# Mutating a minibinder against a DUF7553 family protein

The target is a DUF7553 family protein from Haloarculaceae.

Target sequence: MASRLAIARDAVQTASERTDDPTVHEQCQSIVQALSGLAGEETLDDDVREGDRLEQLEHQLVKLGDQTDGVVQRQLSVARDNIDRFRQERAPDWESDSQ

Starting binder: DDDDDDDNDLIVDILIVLIDFILAKVDDDDEITEDIVDEAEDKIEEYVPDDPELAKKAKDILRAIVDQAKGIDDADAKEKAFTKALDEVVEELS

Computed backbone of the complex, before any changes:
């Protein structure tokens, strides 16, 4: 199983290091901290609460993408895609996992 | 077979993250060191701890991209070579 949240965390970390905009830098640092907590903590019992937190992070990343370009924007896009795939891979138990 | 498409998408994302990681590290002095590449490969092991074949594939592709840029001293030319090599790999894996 890939560590999608670790990939997303590192993408946002690179964006924070490449940006010259201190507002983007601060927001990226906040997102890195949130992703590090989700990636490194024990599984929460409440998948809905985790999904809401990840959705909030995706929304923040969209806003940052609109304010950025180049390498910074590319990294934020990768982070968003990996969060989205992480949420898809953790679909509720009702989704058949018979393959 | 179907898992190969998901694996390719994952490798693409890993490469995008790590190529830009390497570019951020070399931006100061225009040199690609083995230490920087080793750090990137360690990240691949963190990203894909359960699949050594996928990790090896990602590492091999990363090194192939890096090798295309090693002889380039000009920062803009180096970045263009990285971007071109990455784009070619993304097309092949898509």
């Amino acid at each position: 199983m890939a560590s999608r949240l670790a990939i997303a965390r590192d993408a946002v970390q690179t964006a924070s290091e490449r940006t010259d905009d201190p507002t983007v830098h601060e927001q990226c640092q906040s997102i890195v901290q949130a992703l590090s907590g989700l990636a490194g903590e024990e599984t929460l019992d409440d998948d809905v609460r985790e999904g809401d937190r990840l959705e909030q992070l995706e929304h923040q990343l969209v806003k940052l993408g609109d304010q950025t370009d180049g390498v910074v924007q590319r990294q934020l896009s990768v982070a968003r895609d990996n969060i989205d795939r992480f949420r898809q891979e953790r679909a509720p138990d009702w989704e058949s996992d018979s393959q | 077979d179907d898992d190969d498409d998901d694996d390719n998408d994952l490798i693409v994302d890993i490469l995008i993250v790590l190529i830009d990681f390497i570019l951020a590290k070399v931006d100061d002095d225009d040199e690609i060191t083995e230490d920087i590449v080793d750090e990137a490969e360690d990240k691949i092991e963190e990203y894909v701890p359960d699949d050594p074949e996928l990790a090896k594939k990602a590492k091999d592709i990363l090194r192939a991209i890096v090798d295309q840029a090693k002889g380039i001293d000009d920062a803009d030319a180096k970045e263009k070579a990285f971007t071109k090599a990455l784009d070619e790999v993304v097309e092949e894996l898509s």

Every structure here, and every rise, fall or lack of change in binding, is computed rather than measured.

## A24I + A77E

Computed binding goes up with A24I + A77E. On the binder's first helix, A24 touches only the target's R18, while isoleucine also reaches T14. Nearby, binder D20 gains a salt bridge to R18 and loses contact with target V71. Position 77, on helix 4, makes no lasting contact either way, so the larger branched side chain at 24 is the likelier contributor. This variant becomes the reference.

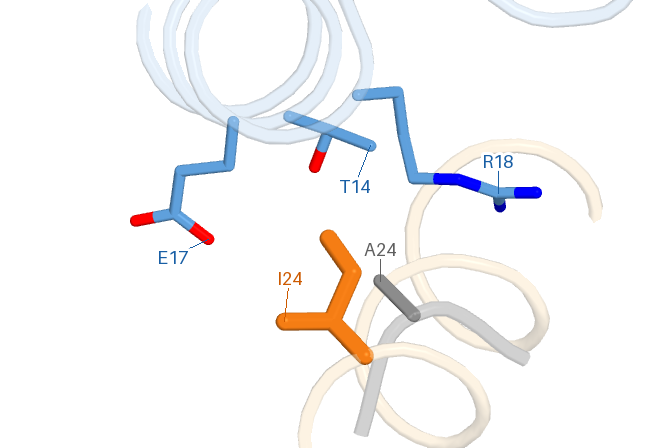
A24I beside target T14, E17 and R18, with the old side chain in gray, the new one in orange and target residues in blue. Here and below, any dashes link polar atoms that lie close in one sampled model; the text goes by what most predictions agree on, which may be fewer bonds.

## K43E + E79D

K43E + E79D is expected to hurt. K43, on binder helix 2, forms a salt bridge with target D10, and glutamate replaces that attraction with two neighboring negative charges. On helix 4, shortening E79 to aspartate loses its salt bridge to target R18. Either change could account for the drop.

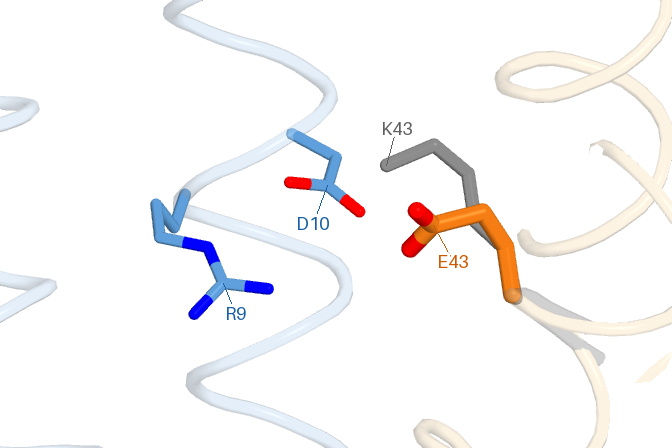
K43E with target R9 and D10.

## D20N + L86V

With D20N + L86V, computed binding holds steady. Binder D20 has a salt bridge to target R18 and a hydrogen bond to Q75. Neutral asparagine instead hydrogen-bonds to R18 and rests against T14, apparently an even trade. Valine at binder position 86 gives up only a glancing contact with target R74. The reference stays.

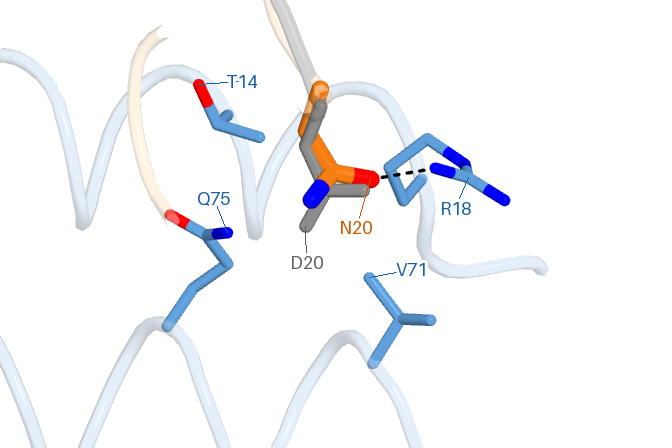
D20N among target T14, R18, V71 and Q75.

## D20E + I24V

D20E + I24V makes little predicted difference. The longer glutamate keeps the salt bridge to target R18 and lies against T14, V71 and Q75, though without the hydrogen bond to Q75. Binder V24 stays on R18 and touches target E17 in place of T14. Both positions seem to allow some rearrangement, and neither mutation is kept.

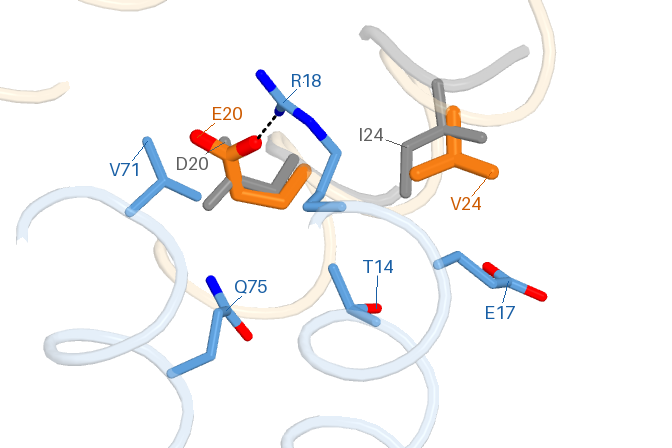
D20E and I24V with target T14, E17, R18, V71 and Q75.

## L10D + V17M + E46Y

Computed binding falls sharply with L10D + V17M + E46Y. On binder helix 1, position 10 swaps a nonpolar contact with target A2 for salt bridges to R4 and R85. Methionine at 17 retains valine's contacts with target D10 and A11 and adds Q75. On helix 2, tyrosine at 46 touches target A6, giving up glutamate's salt bridge to R9 and hydrogen bond to S3.

Farther away, binder D20 and E79 both lose their salt bridges to R18, and I24 leaves T14. The bulkier methionine may be shifting the helix, but the three mutations cannot be separated.

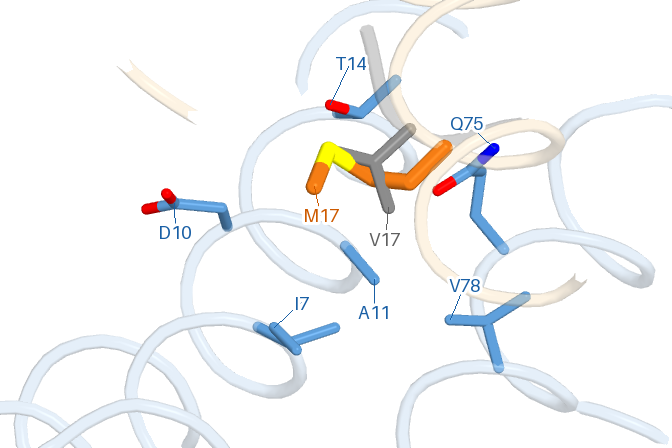
V17M amid target I7, D10, A11, T14, Q75 and V78.

## D9W + Y47D + E79Y

D9W + Y47D + E79Y is expected to hurt badly. Binder Y47, on helix 2, lies across target A6, I7 and D10 and hydrogen-bonds to D10. Aspartate loses that bond and puts a negative charge beside D10, while binder K43 loses its salt bridge there too.

Tryptophan at 9, on helix 1, still touches target R85 but cannot form aspartate's salt bridge. Tyrosine at 79 exchanges the R18 salt bridge for contact with target V71 and a hydrogen bond to R74. Binder D20's bridge to R18 also goes, so the damage may have several sources.

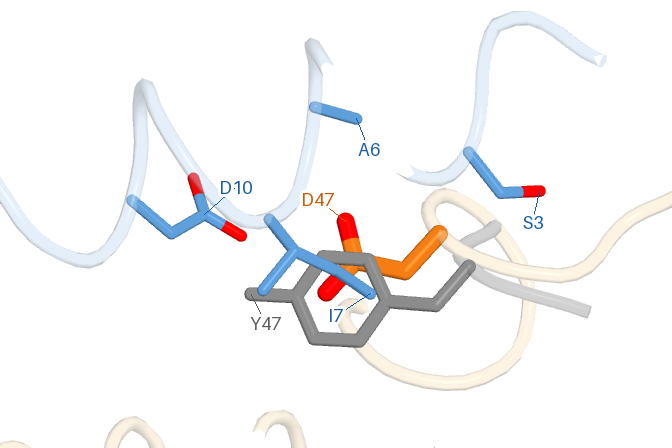
Y47D against target S3, A6, I7 and D10.

## D9G + L23F

Computed binding is essentially unchanged by D9G + L23F. Glycine removes the binder's salt bridge from position 9 to target R85. At the other end of helix 1, phenylalanine leans on target R18, which leucine only grazes. Either the effects cancel or neither matters much, and the reference stands.

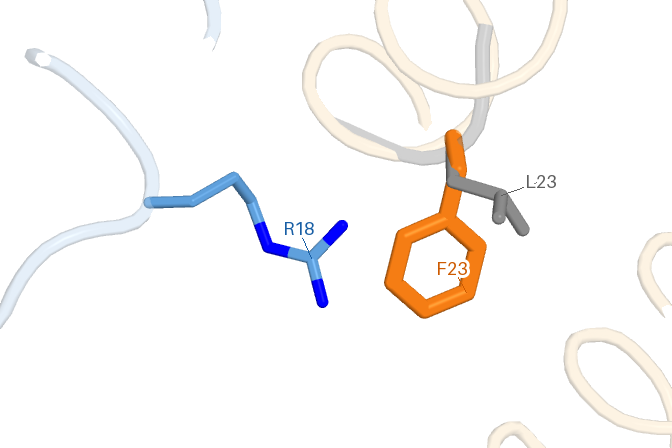
L23F next to target R18.

## L23F + Y47F

L23F + Y47F lowers computed binding. Binder F23 again rests on target R18. F47 preserves the ring's contacts with target A6, I7 and D10, but has no hydroxyl to hydrogen-bond to D10. Since L23F is tolerated alongside D9G, that missing hydroxyl is the likelier cause.

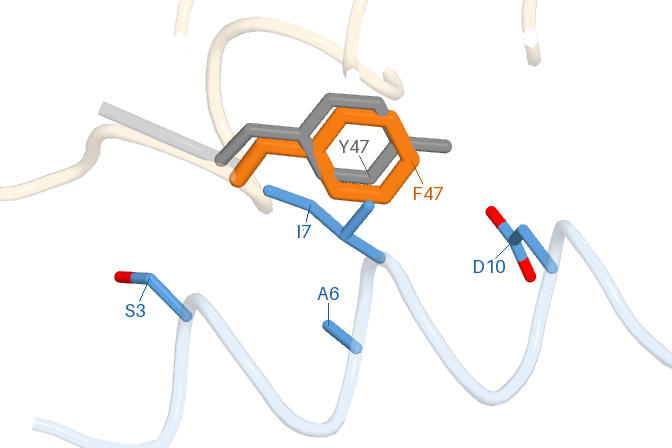
Y47F with target S3, A6, I7 and D10.

## I24L + Y47F + D50N

I24L + Y47F + D50N is also expected to hurt. Binder L24 touches target E17 and R18, much as valine does, and the loop residue at 50 loses a faint contact with target M1. F47 once more lacks the hydrogen bond to target D10. Its recurrence with different partners strengthens the suspicion that the tyrosine hydroxyl matters.

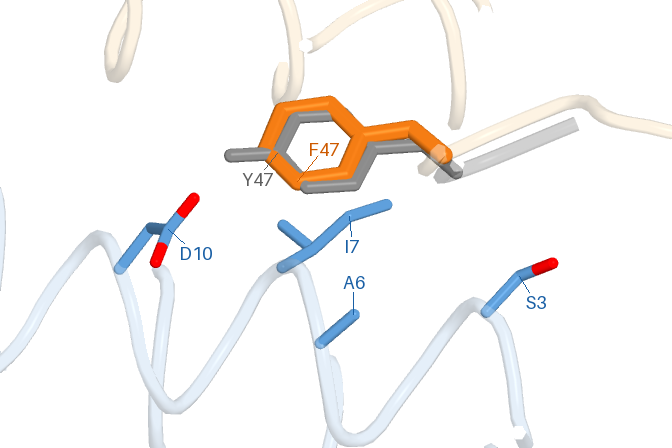
Y47F near target S3, A6, I7 and D10.

## L10Y + I24R + V48P

Computed binding drops steeply with L10Y + I24R + V48P. The binder cannot be placed reliably on the target, so there are no new contacts to explain the result. Chemistry suggests possibilities: tyrosine may crowd leucine's spot by target A2, arginine at 24 could repel target R18, and proline may distort the loop just after binder Y47.

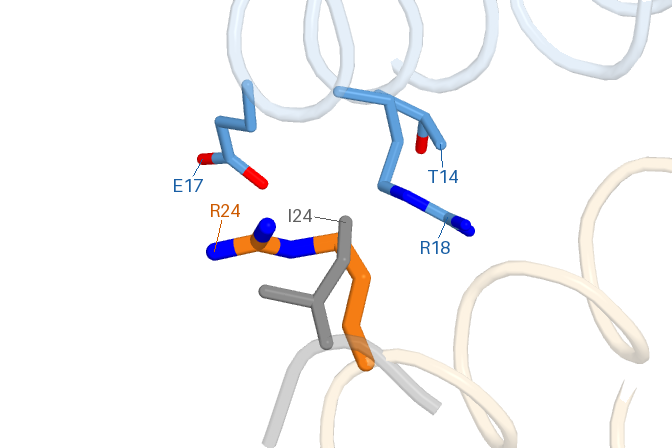
I24R with target T14, E17 and R18.

## I24V + E31K + E45D

I24V + E31K + E45D leaves computed binding about where it was. Binder V24 again touches target E17 and R18, supporting the idea that a slightly smaller branched residue will do. Binder positions 31, in a loop, and 45, on helix 2, have no persistent target contact before or after. None of these is adopted.

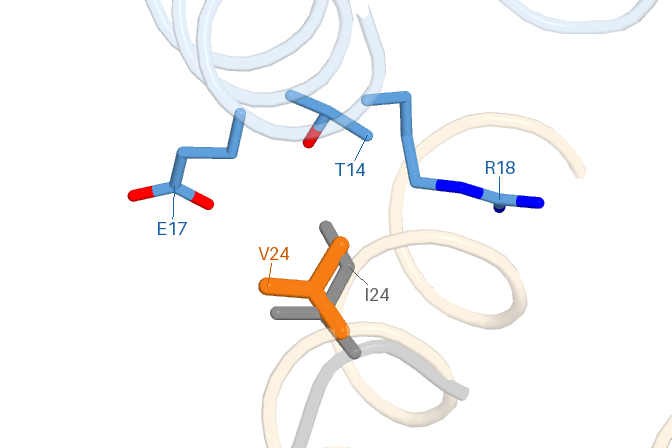
I24V beside target T14, E17 and R18.

## D20Q + V37I + K78V

D20Q + V37I + K78V is expected to help. Glutamine replaces binder D20's salt bridge to target R18 with a hydrogen bond, and lies against T14, V71 and Q75, though it no longer hydrogen-bonds to Q75. Binder positions 37 and 78, on helices 2 and 4, make no regular contact with the target.

A long, uncharged side chain may suit this partly nonpolar patch. However, glutamate reaches the same residues without a predicted gain, and the other two mutations could act through the binder's fold. All three enter the new reference.

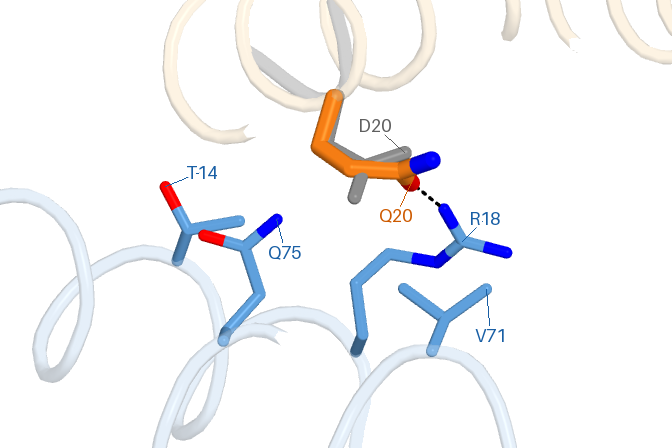
D20Q among target T14, R18, V71 and Q75.

## D9E + E31K

D9E + E31K has no appreciable effect on computed binding. Glutamate maintains the salt bridge from binder position 9 to target R85, and the loop residue at 31 still makes no lasting contact. The reference is unchanged.

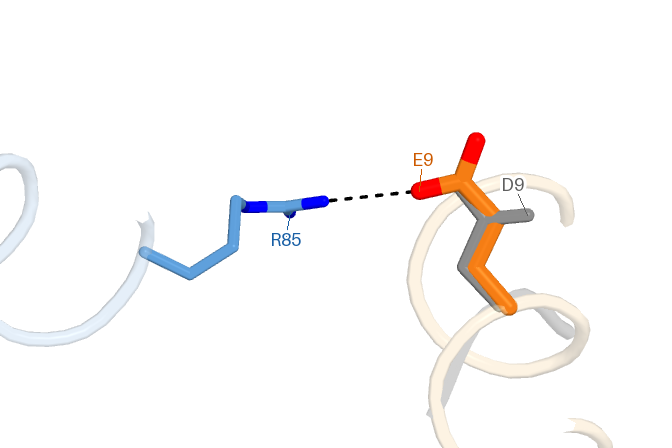
D9E facing target R85.

## I16V + K43E

Computed binding goes down with I16V + K43E. On binder helix 1, valine retains isoleucine's contacts with target R74 and V78 and the backbone hydrogen bond to Q75. E43 again brings like charges together at target D10, and binder E46 loses its hydrogen bond to S3. The charge reversal is the stronger suspect, as both variants carrying it fare worse, though a cost from the smaller valine remains possible.

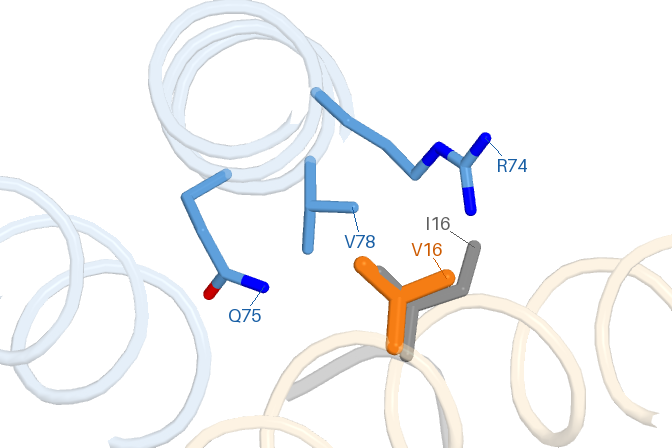
I16V against target R74, Q75 and V78.

## D13Q + K25S + A40K

The predicted effect of D13Q + K25S + A40K is neutral. Glutamine at 13, on binder helix 1, does what aspartate does, touching target V78 and hydrogen-bonding to N82, so the charge appears dispensable. Binder positions 25 and 40 stay out of the interface. Binder F21 picks up contacts with target D10, Q13 and T14 without evident benefit, and the variant is set aside.

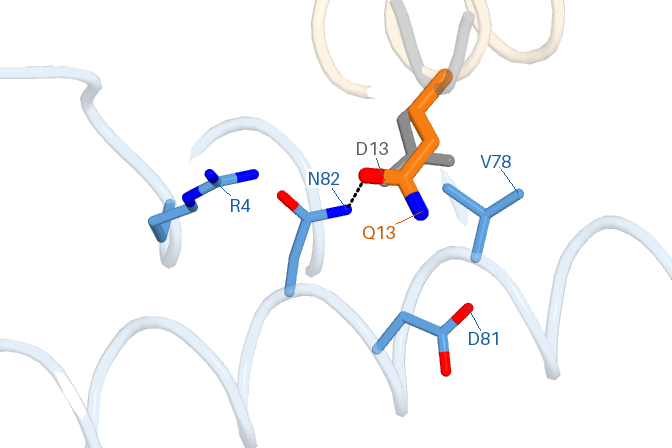
D13Q with target R4, V78, D81 and N82.

## D9R + I24V

Computed binding hardly moves with D9R + I24V. Valine touches target E17 and R18, just as isoleucine does in the current reference. Arginine at binder position 9 turns a salt bridge with target R85 into a meeting of positive charges. Together with the glycine result, this suggests that the salt bridge contributes little. The reference holds.

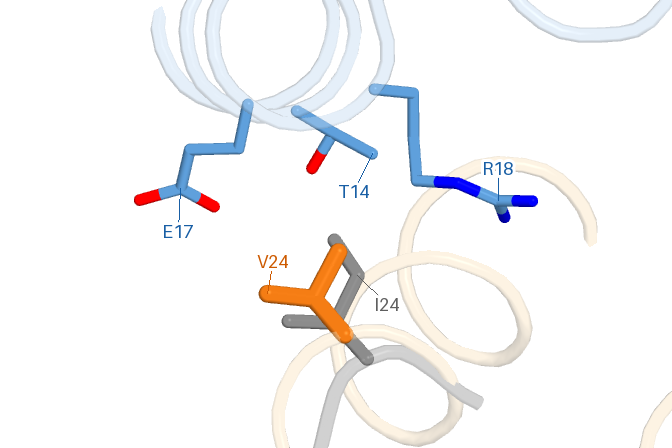
I24V alongside target T14, E17 and R18.

## Q20M + E46F

Q20M + E46F is expected neither to help nor to hurt. Methionine covers target T14, R18, V71 and Q75 without glutamine's hydrogen bond, and binder I24 loses touch with R18. Phenylalanine at 46 meets target A6, surrendering the links to S3 and R9 but also removing a negative charge near D10. These changes may balance, and neither mutation is retained.

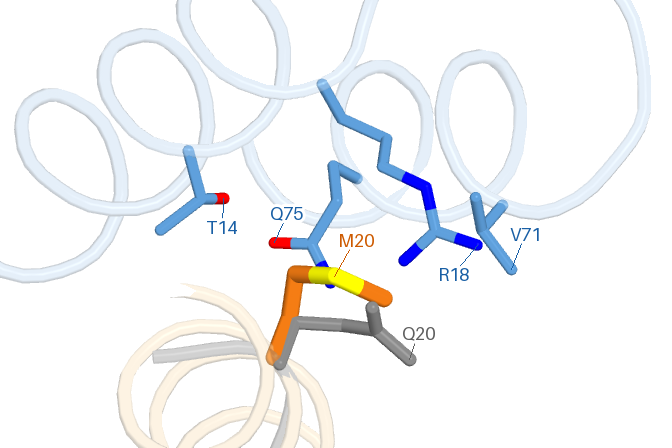
Q20M amid target T14, R18, V71 and Q75.

## What this target wants from a binder

The best design carries D20Q + A24I + V37I + A77E + K78V. Its computed binding exceeds that of the starting binder, and its interface is predicted with confidence.

Final binder: DDDDDDDNDLIVDILIVLIQFILIKVDDDDEITEDIIDEAEDKIEEYVPDDPELAKKAKDILRAIVDQAKGIDDADEVEKAFTKALDEVVEELS

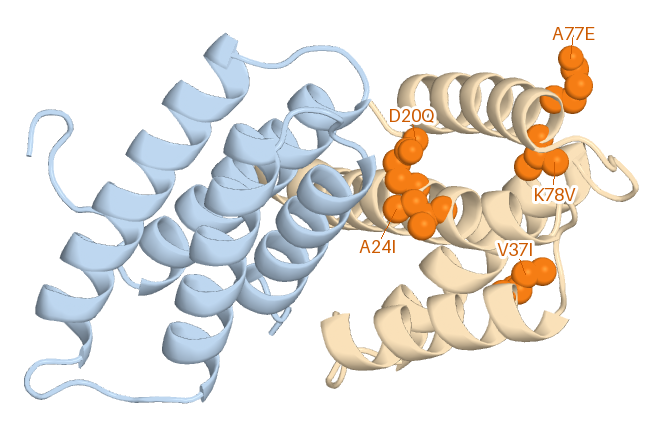
The final complex, with the target in pale blue, the binder in pale orange and the side chains that differ from the start as orange spheres.

The predictions most consistently favor complementing target D10 from binder helix 2: a positive lysine at 43, and a tyrosine at 47 whose ring covers A6 and I7 while its hydroxyl bonds to D10. Every variant altering either residue fares worse, though always with other mutations present.

Along helix 1, the favored designs keep nonpolar L10, I14, I16 and V17 against the target's A2, I7, V78 and A11, respectively, with a hydrogen-bonding residue at 13 for target N82. Near target R18, they have a long, uncharged side chain at 20 (glutamine or methionine), a branched one at 24 (isoleucine or valine) and glutamate at 79 for a salt bridge. Binder position 9 appears permissive, and 46 can take phenylalanine, at least alongside Q20M.

The predictions argue against acidic residues at 43 or 47 and against removing the hydroxyl at 47. More tentatively, since these appear only in combinations, they discourage replacing L10 or E79, enlarging V17, and placing arginine at 24 or proline at 48.